The target is a cupin domain-containing protein from Thalassospira.

Target sequence: MEKPTENHPDHGKPVVDVHDGVKLLDSGVNFVGEQVSYPPGKAKIKSMLATMAPGQKTGWHKHGVPTYGYILEGQITVDYGDAGKTTYHAGEGVLEAMDYWHEGVNDGDVPARVVVVFMGAEGAENVIYKPDAPSD

Starting binder sequence: NEAEKYRKKIIKKFEKYSPEEIDKYAHYRVMEHVMNPDNEKLKEKAKIILEVAIALFEKNGEDPKIIAIFKAMLSYLKTGKMPSDQQ

Predicted starting complex, target first:
Amino acid sequence: MEKPTENHPDHGKPVVDVHDGVKLLDSGVNFVGEQVSYPPGKAKIKSMLATMAPGQKTGWHKHGVPTYGYILEGQITVDYGDAGKTTYHAGEGVLEAMDYWHEGVNDGDVPARVVVVFMGAEGAENVIYKPDAPSD
Amino acid sequence: NEAEKYRKKIIKKFEKYSPEEIDKYAHYRVMEHVMNPDNEKLKEKAKIILEVAIALFEKNGEDPKIIAIFKAMLSYLKTGKMPSDQQ
Repeated sequence: MEKPTENHPDHGKPVVDVHDGVKLLDSGVNFVGEQVSYPPGKAKIKSMLATMAPGQKTGWHKHGVPTYGYILEGQITVDYGDAGKTTYHAGEGVLEAMDYWHEGVNDGDVPARVVVVFMGAEGAENVIYKPDAPSD
Repeated sequence: NEAEKYRKKIIKKFEKYSPEEIDKYAHYRVMEHVMNPDNEKLKEKAKIILEVAIALFEKNGEDPKIIAIFKAMLSYLKTGKMPSDQQ
């Protein structure tokens, strides 16, 4: 029987148990101490598998809806500005920032693959890019 | 054609940009595609942006690590595969 503790950054072998669950996320509070909130209205969920090359950046953004990220492969380092910086590794679930600007980078040497789930609503903005980004 | 028209637009835009601004712009546009995978126009725009950026960076002798990152992103957009060597 393996311990269900390997969902955090640890140098040990991944937990594999066909008869046990591994907790990835059970919180409304994210890394920066922010309590996220569901938007009002009809649910509209959007999910995708994002692949980021080594060195690829997301650009500074935030989310108008609760957003879950699960790191399938590789790693993503997220910079929350003054609120801190941390690295998420394969096997970790991430509750993303809603009111804090942040930028992800794959600072590893292999592709990062992330399942992204926007737990949104009709009319809500899943991604809000920082206004001073060089987009024009 | 539309692709060549857009390419000329990007070349002209990048004449006004520093290497750092080109880098930020390219990353932003690639991620815009990643977050909207059903929008084929965004994918094609991202490819063109990366091609122009790589050509300029090579011509101007920019940091080889930056060029390698951009080539990896372009390779994935074109083929669904990354280069195996990202050193």

All the structures and binding effects described here are predicted by computation, and none has been measured.

If we introduce H27Y+M82S, should we expect the binder to improve? Its H27, in helix 2, rests against target Q56 and K57 and hydrogen-bonds to the K57 backbone. Its M82, in a loop, lies against target A53 and P111.

Result: No, expect a steep decline. The variant cannot be placed reliably on the target, so its contacts are unknown. Either the larger ring at 27 or the loss of nonpolar bulk at 82 could be responsible. The starting binder remains the parent sequence, the one on which new variants are built.

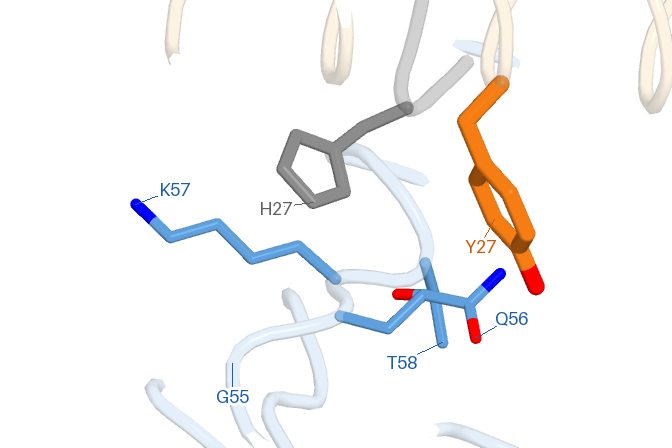
H27Y beside target Q56 and K57, with the old side chain in gray, the new one in orange and target residues in blue. In every panel, a dashed line is a polar contact in that particular model; the text counts only contacts that most of the models share.

Is Y28G+M73N a favourable change for binding? Binder Y28 touches target Y129, while binder M73, in helix 4, touches target Q56.

Result: No, it is predicted to be highly unfavourable, and it is set aside. Again, no trustworthy bound arrangement emerges. Glycine removes the ring and tends to loosen helices, while asparagine is shorter and more polar than methionine, so either mutation may contribute.

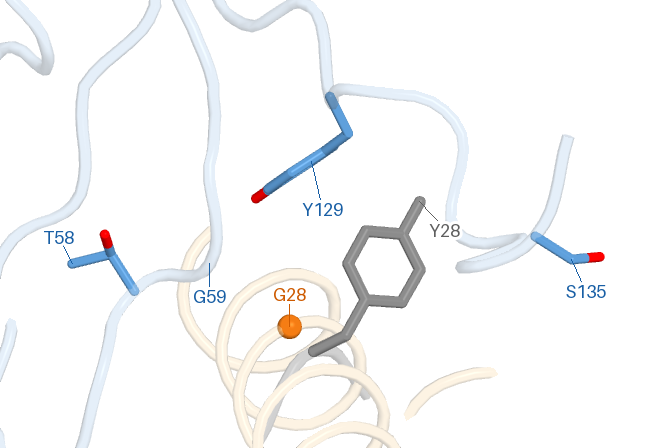
Y28G with target T58, G59, Y129 and S135.

Does I69K make the binder–target association less stable? Binder I69, in helix 4, sits against G55 in a target loop.

Result: Yes, the modelled association becomes less stable, so I69 stays. K69 still meets target G55, but binder M82 shifts from target A53 to P54, binder M73 picks up A53, and binder M35 loses its backbone hydrogen bond to target K46. A glycine presents mostly backbone, which may suit a compact nonpolar neighbour better than a flexible, charged one.

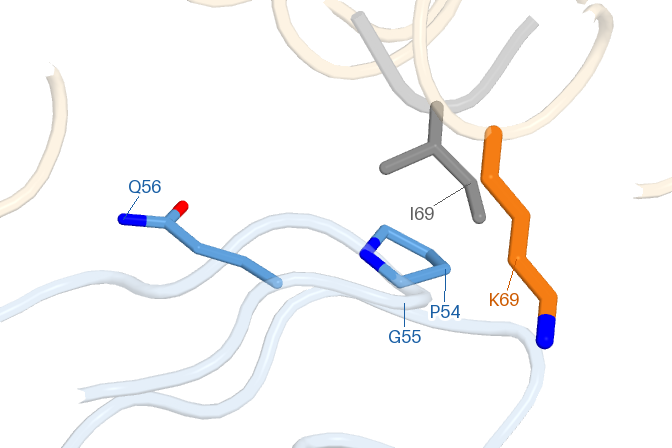
I69K beside target P54, G55 and Q56.

Is the M82L variant worth pursuing for binding? It replaces the binder methionine that covers target A53 and P111.

Result: Not for binding, which is predicted to be essentially unchanged, so the parent sequence stands. L82 keeps those contacts and adds target P54. This alanine and proline patch seems to accept either hydrophobic side chain, and an extra contact need not bring a gain.

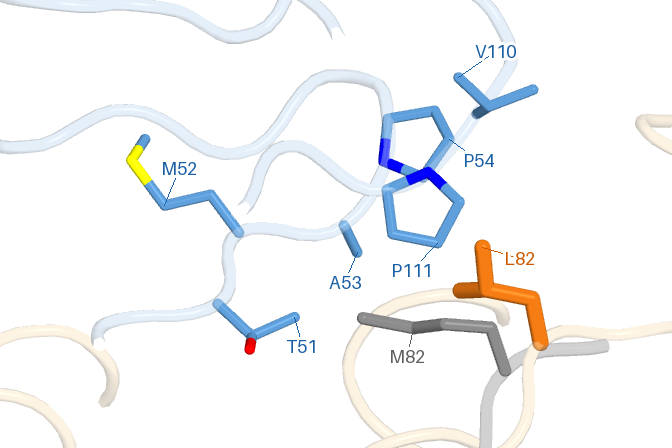
M82L with target T51, A53, P54 and P111.

Should we expect H27Q+M31E to improve the binder? Its H27 lies along target Q56 and K57, bonding to the K57 backbone, and its M31, a helical turn away, touches target T58.

Result: No, expect a large decline, and neither mutation is kept. Q27 preserves the histidine's contacts, and E31 keeps target T58 while touching and hydrogen-bonding to Y129. Binder Y25 and R29 also reach target D136, but the salt bridge from binder D23 to target K57 disappears. That loss, or the cost of partly burying a charged glutamate, may outweigh the additions.

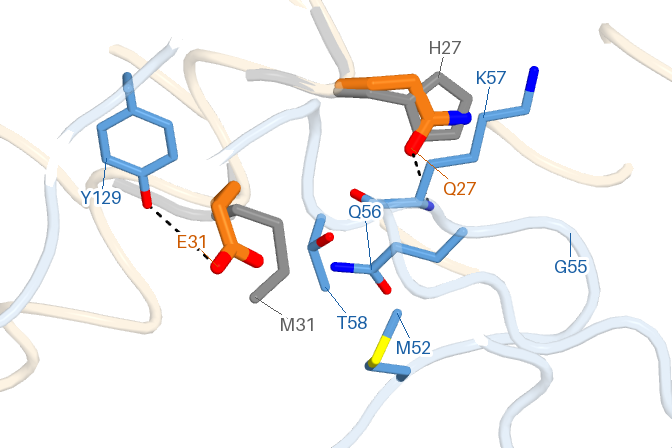
H27Q+M31E with target Q56, K57, T58 and Y129.

Could you say whether K24Y+M82F is favourable for binding? Binder K24 only grazes target P134, and binder M82 rests on target A53 and P111.

Result: Yes, it is predicted to be favourable, and this variant becomes the parent sequence. F82 holds target A53 and P111 and extends to T51, while Y24 brushes target G59, W60 and A133. A broad, rigid phenylalanine ring may cover its patch better than methionine does, although the gain cannot be assigned to either mutation alone.

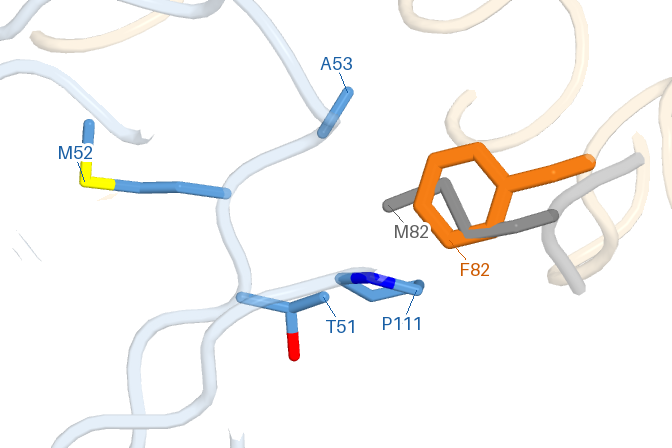
M82F with target T51, M52, A53 and P111.

Does D23E+H27M make the association less stable? Both binder residues engage target K57: D23 through a salt bridge, and H27 through packing and a hydrogen bond to its backbone. H27 also touches target Q56.

Result: Yes, the computed association is far less stable, and the pair is dropped. E23 scarcely reaches target K57, and M27 retains only Q56, though binder R29 gains a hydrogen bond to the target S135 backbone. The weakened hold on K57 is a likely cause. Glutamate keeps aspartate's charge but changes its reach, and methionine lacks histidine's hydrogen-bonding nitrogens.

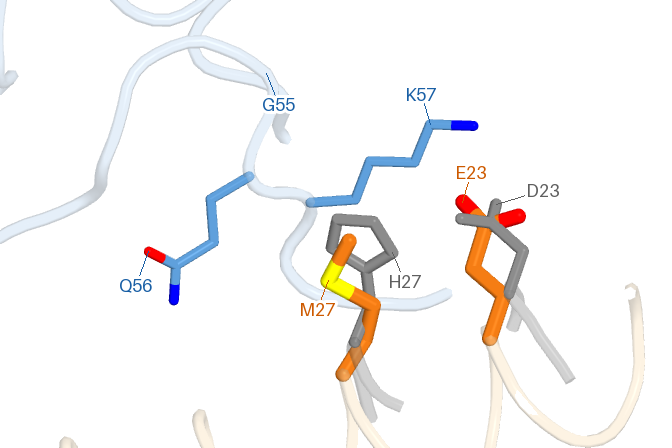
D23E+H27M beside target G55, Q56 and K57.

Is Y24F+H27R worth pursuing? Binder Y24 lightly touches target G59, W60 and A133, while binder H27 sits against target Q56 and K57.

Result: No, it is predicted to bind much worse, so the parent sequence is unchanged. The modelled placement is too uncertain to show contacts. Phenylalanine removes only a hydroxyl, whereas arginine brings a long, positive side chain near target K57, making H27R the likelier, though unproven, cause.

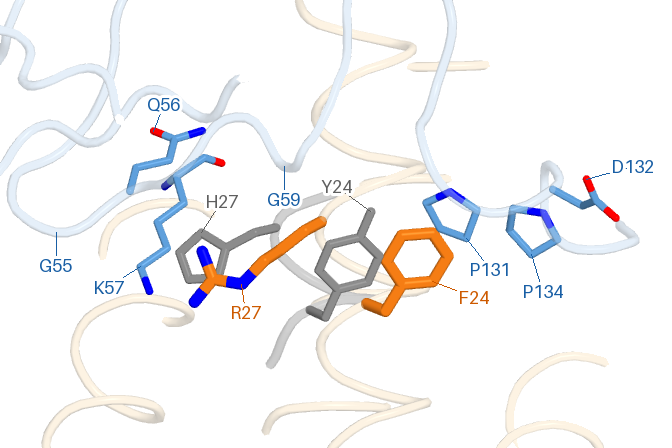
Y24F+H27R with target Q56, K57, G59 and D132.

If we introduce H27D+F82N, should binding improve? Binder H27 bonds to the target K57 backbone and touches Q56, and binder F82 spans target T51, A53 and P111.

Result: No, expect a sharp decline, and both mutations are discarded. D27 touches only target K57, without the hydrogen bond, and N82 only target P111. Binder D23 also loses its salt bridge, and binder Y76 its hydrogen bond to target T51. These short polar side chains probably cover too little of the surface that the rings occupied.

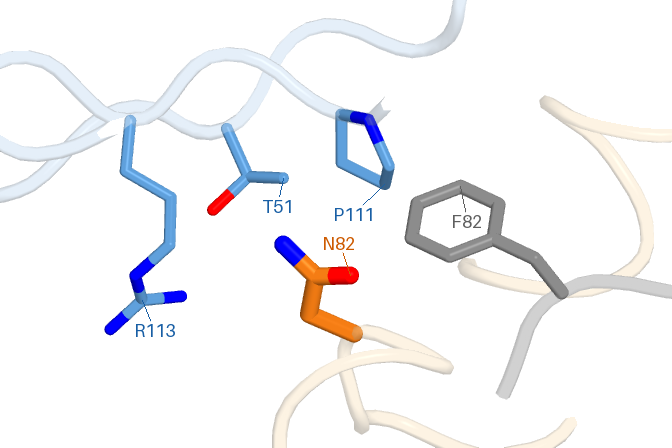
F82N near target T51, P111 and R113, with the old binder superimposed on the new pose.

Would you call Y28L a favourable change? The binder's Y28 ring leans on target Y129.

Result: It is predicted to be neutral, so Y28 stays. L28 touches target G59 as well as Y129. Binder Y24 settles against target W60 and binder E32 against Y129, while binder M35 leaves target M48. Leucine's nonpolar bulk appears sufficient at 28, with no need for an aromatic ring.

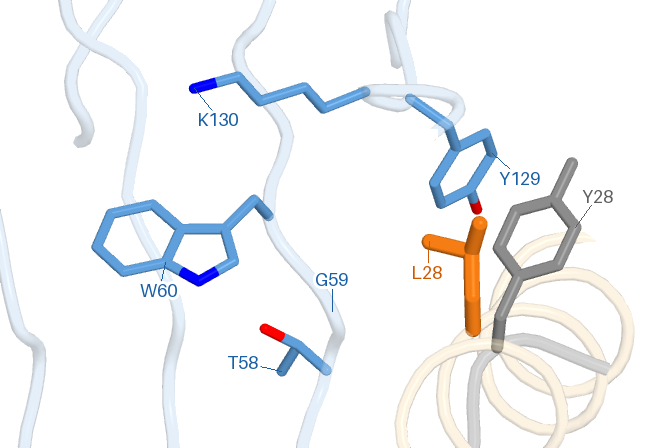
Y28L with target G59, W60 and Y129.

Does H27M+V30Y destabilise the association? Binder H27 contacts target Q56 and K57, whereas binder V30 only skims Q56.

Result: Yes, the association is predicted to be less stable, and the variant is left behind. M27 moves to target T58 and G59, and Y30 rests on Q56. Binder I69 also reaches Q56, and binder K13 and Y24 bond to the backbones of target D136 and P131, respectively. These additions apparently fail to offset the loss of both the hydrogen bond and the salt bridge to target K57.

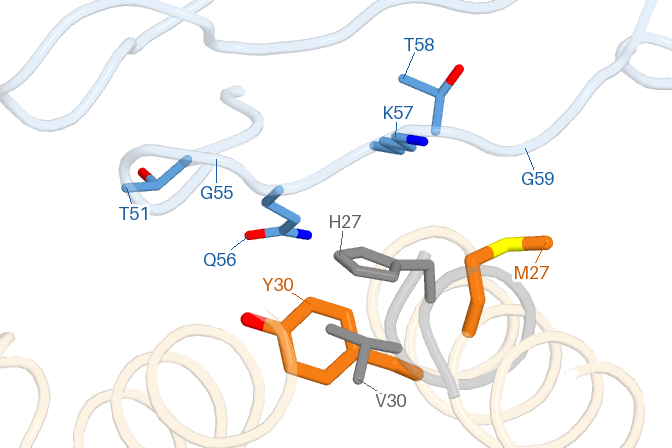
H27M+V30Y with target Q56, K57, T58 and G59.

Is V34A+Y76Q worth taking further for binding? Binder V34 sits on target A50, and binder Y76 both touches and hydrogen-bonds to T51 on the same target strand.

Result: No, its predicted binding is far worse, so it goes no further. A34 loses target A50 and only brushes M48, which binder P37 now contacts. Q76 still touches target T51 and bonds to its backbone. Both side chains shrink, so thinner coverage of the strand is a plausible explanation.

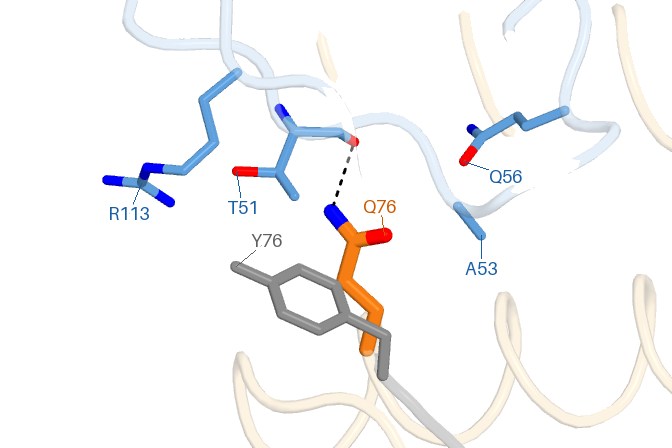
Y76Q with target T51, A53, Q56 and R113.

Should V30M+I69N be expected to improve the binder? Its V30 is just within reach of target Q56, and its I69 lies against target G55.

Result: No, expect a decline, which leaves the parent sequence in place. M30 still hardly meets target Q56, and N69 trades G55 for P54. Binder R29 gains contacts with target S135 and D136, and binder P37 with target M48. As with I69K, losing isoleucine's nonpolar fit may be the cost, though V30M could contribute.

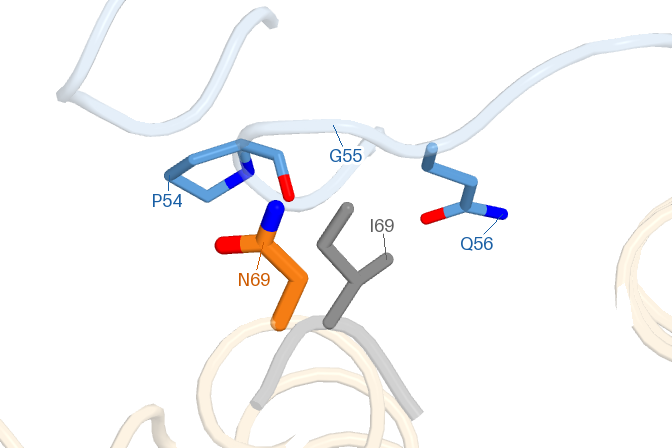
I69N beside target P54, G55 and Q56.

Is M35D+M73Q favourable for binding the target? Binder M35 nestles against target M48 and F118, with its backbone bonded to K46, and binder M73 touches target Q56.

Result: No, the prediction is strongly unfavourable, and the pair is rejected. There is no dependable model of this complex to explain why. Placing a charged aspartate against a hydrophobic patch is probably costly, but its effect cannot be separated from that of M73Q.

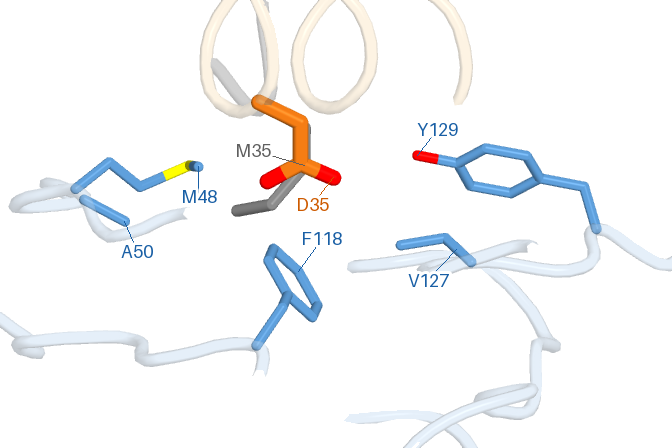
M35D near target M48, F118 and V127, with the variant superimposed on the earlier design's pose.

Does M31N make the association less stable? Binder M31 lies against target T58.

Result: No, the modelled association becomes more stable, and M31N joins the parent sequence. N31 touches target T58 and Y129, hydrogen-bonds to the T58 backbone, and bonds to Y129 through both its side chain and its own backbone. Binder E32 adds packing and a backbone hydrogen bond to Y129, and binder M35 reaches target V127. A short, neutral amide seems well matched to these polar groups. The earlier glutamate also reached Y129, but it was longer, charged and accompanied by H27Q.

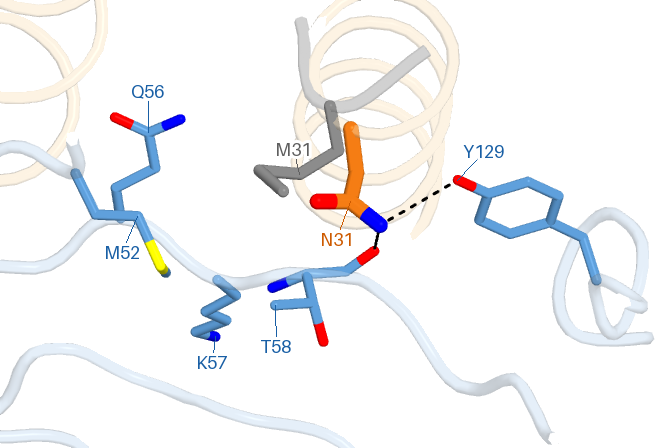
M31N with target K57, T58 and Y129.

Is the H27Q+V30Q variant worth pursuing? Binder H27 still lies along target Q56 and K57 and bonds to the K57 backbone, while binder V30 grazes Q56.

Result: No, it is expected to bind much worse and is not adopted. Q27 keeps the hydrogen bond but loses the packing, Q30 remains marginal, and binder E32 no longer rests on target Y129. Histidine's shape may matter alongside its hydrogen bond, although Q27 kept its packing in H27Q+M31E and that variant also fared poorly.

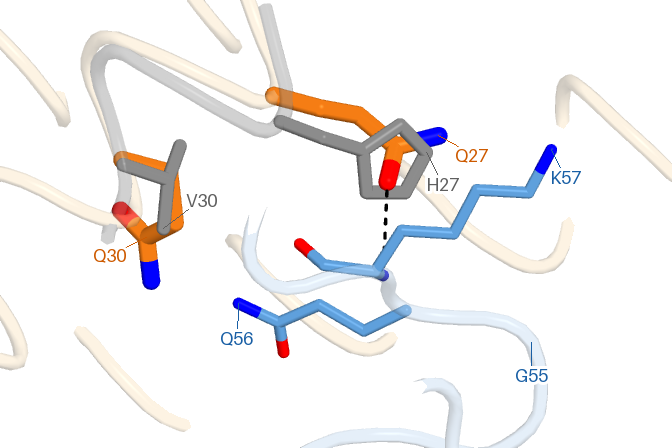
H27Q+V30Q beside target G55, Q56 and K57.

If we introduce M35Y+N36D, should we expect an improvement? In the current parent sequence, M35 touches target V116, F118 and V127 and bonds through its backbone to K46. Binder N36, in the adjoining loop, also hydrogen-bonds to target K46.

Result: Yes, improvement is expected, and both mutations are carried forward. Y35 keeps the methionine's contacts and adds target H61, D36 forms a salt bridge with target K46, and binder Y28 gains target P131. Fuller occupation of the hydrophobic patch, the new charge pairing, or both could explain the gain.

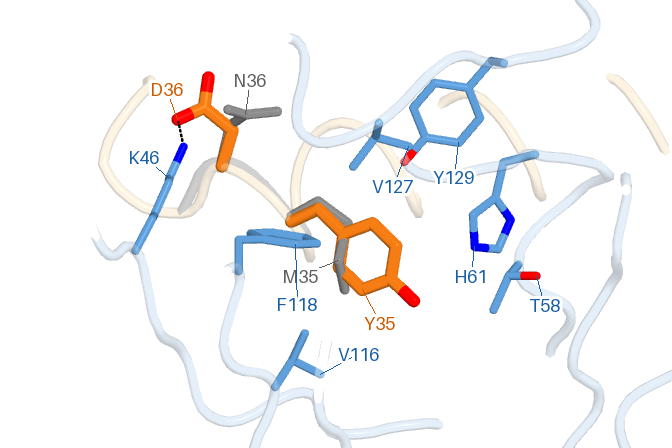
M35Y+N36D with target K46, H61, V116, F118 and V127.

Could you say whether Y24E+Y28L favours binding? Binder Y24 now bonds to the backbones of target W60 and K130 and lies against W60, D132 and A133. Binder Y28 touches target Y129 and P131.

Result: The predicted effect is neither favourable nor harmful, so both tyrosines stay. E24 has no consistent target contact, L28 keeps only target Y129, and binder Y35 loses target V116. The contacts do not explain why these losses cost so little, but the outcome suggests that neither ring is essential.

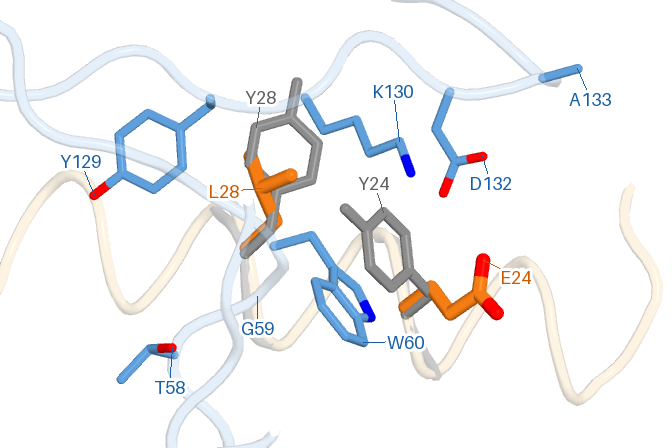
Y24E+Y28L with target W60, Y129, K130, D132 and A133.

Does I69Y+A72L make the association less stable? Binder I69 rests on target G55, and binder A72, also in helix 4, only just meets target A53.

Result: Yes, the computed association is much less stable, and neither mutation is retained. Y69 spreads over target P54, G55 and Q56, L72 touches A53 and P54, and binder Y28 shifts from target P131 to A133. Broader contact does not account for a decline, but the larger side chains may crowd this target loop.

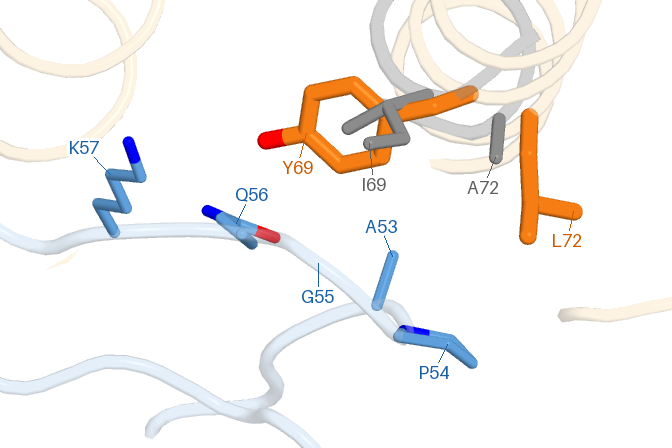
I69Y+A72L with target A53, P54, G55 and Q56.

The best design overall carries K24Y+M31N+M35Y+N36D+M82F. It is predicted to bind far better than the starting binder, and its interface is modelled with confidence.

Final binder sequence: NEAEKYRKKIIKKFEKYSPEEIDYYAHYRVNEHVYDPDNEKLKEKAKIILEVAIALFEKNGEDPKIIAIFKAMLSYLKTGKFPSDQQ

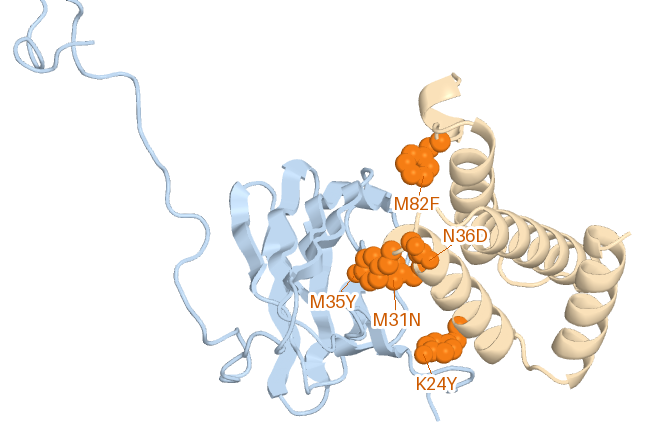
The whole final complex, with the target in pale blue, the binder in pale orange and side chains that differ from the start as orange spheres.

Against this target, the predictions favour a binder whose helix 2 makes well-placed polar contacts. Binder H27 packs and hydrogen-bonds at target K57, with binder D23 supplying a salt bridge. Every variant replacing H27 does worse, although each carries a second mutation. At 31, asparagine links target T58 and Y129 and is the only improvement traced to a single mutation. Farther along, the predictions favour a large, mostly nonpolar side chain at 35, facing target V116, F118 and V127, with tyrosine doing best in combination with an aspartate at 36 opposite target K46.

Elsewhere, the modelled interface prefers hydrophobic coverage of suitable size: binder V34 on target A50, Y76 on target T51, I69 on target G55, M73 on target Q56, and F82 over target T51, A53 and P111. Methionine and leucine perform alike at 82, and phenylalanine's gain comes together with K24Y. Binder positions 24 and 28 are more forgiving, accepting glutamate and leucine, respectively.

The predictions argue against lysine at 69. With less certainty, because the mutations come in pairs, they also disfavour small polar residues at 82, negative charge at 31 or 35, glycine at 28, polar replacements at 73, smaller side chains at 34 and 76, and added bulk at 69 and 72. What they appear to reward is a side chain that matches the local shape and chemistry, since extra contacts alone often bring no predicted benefit.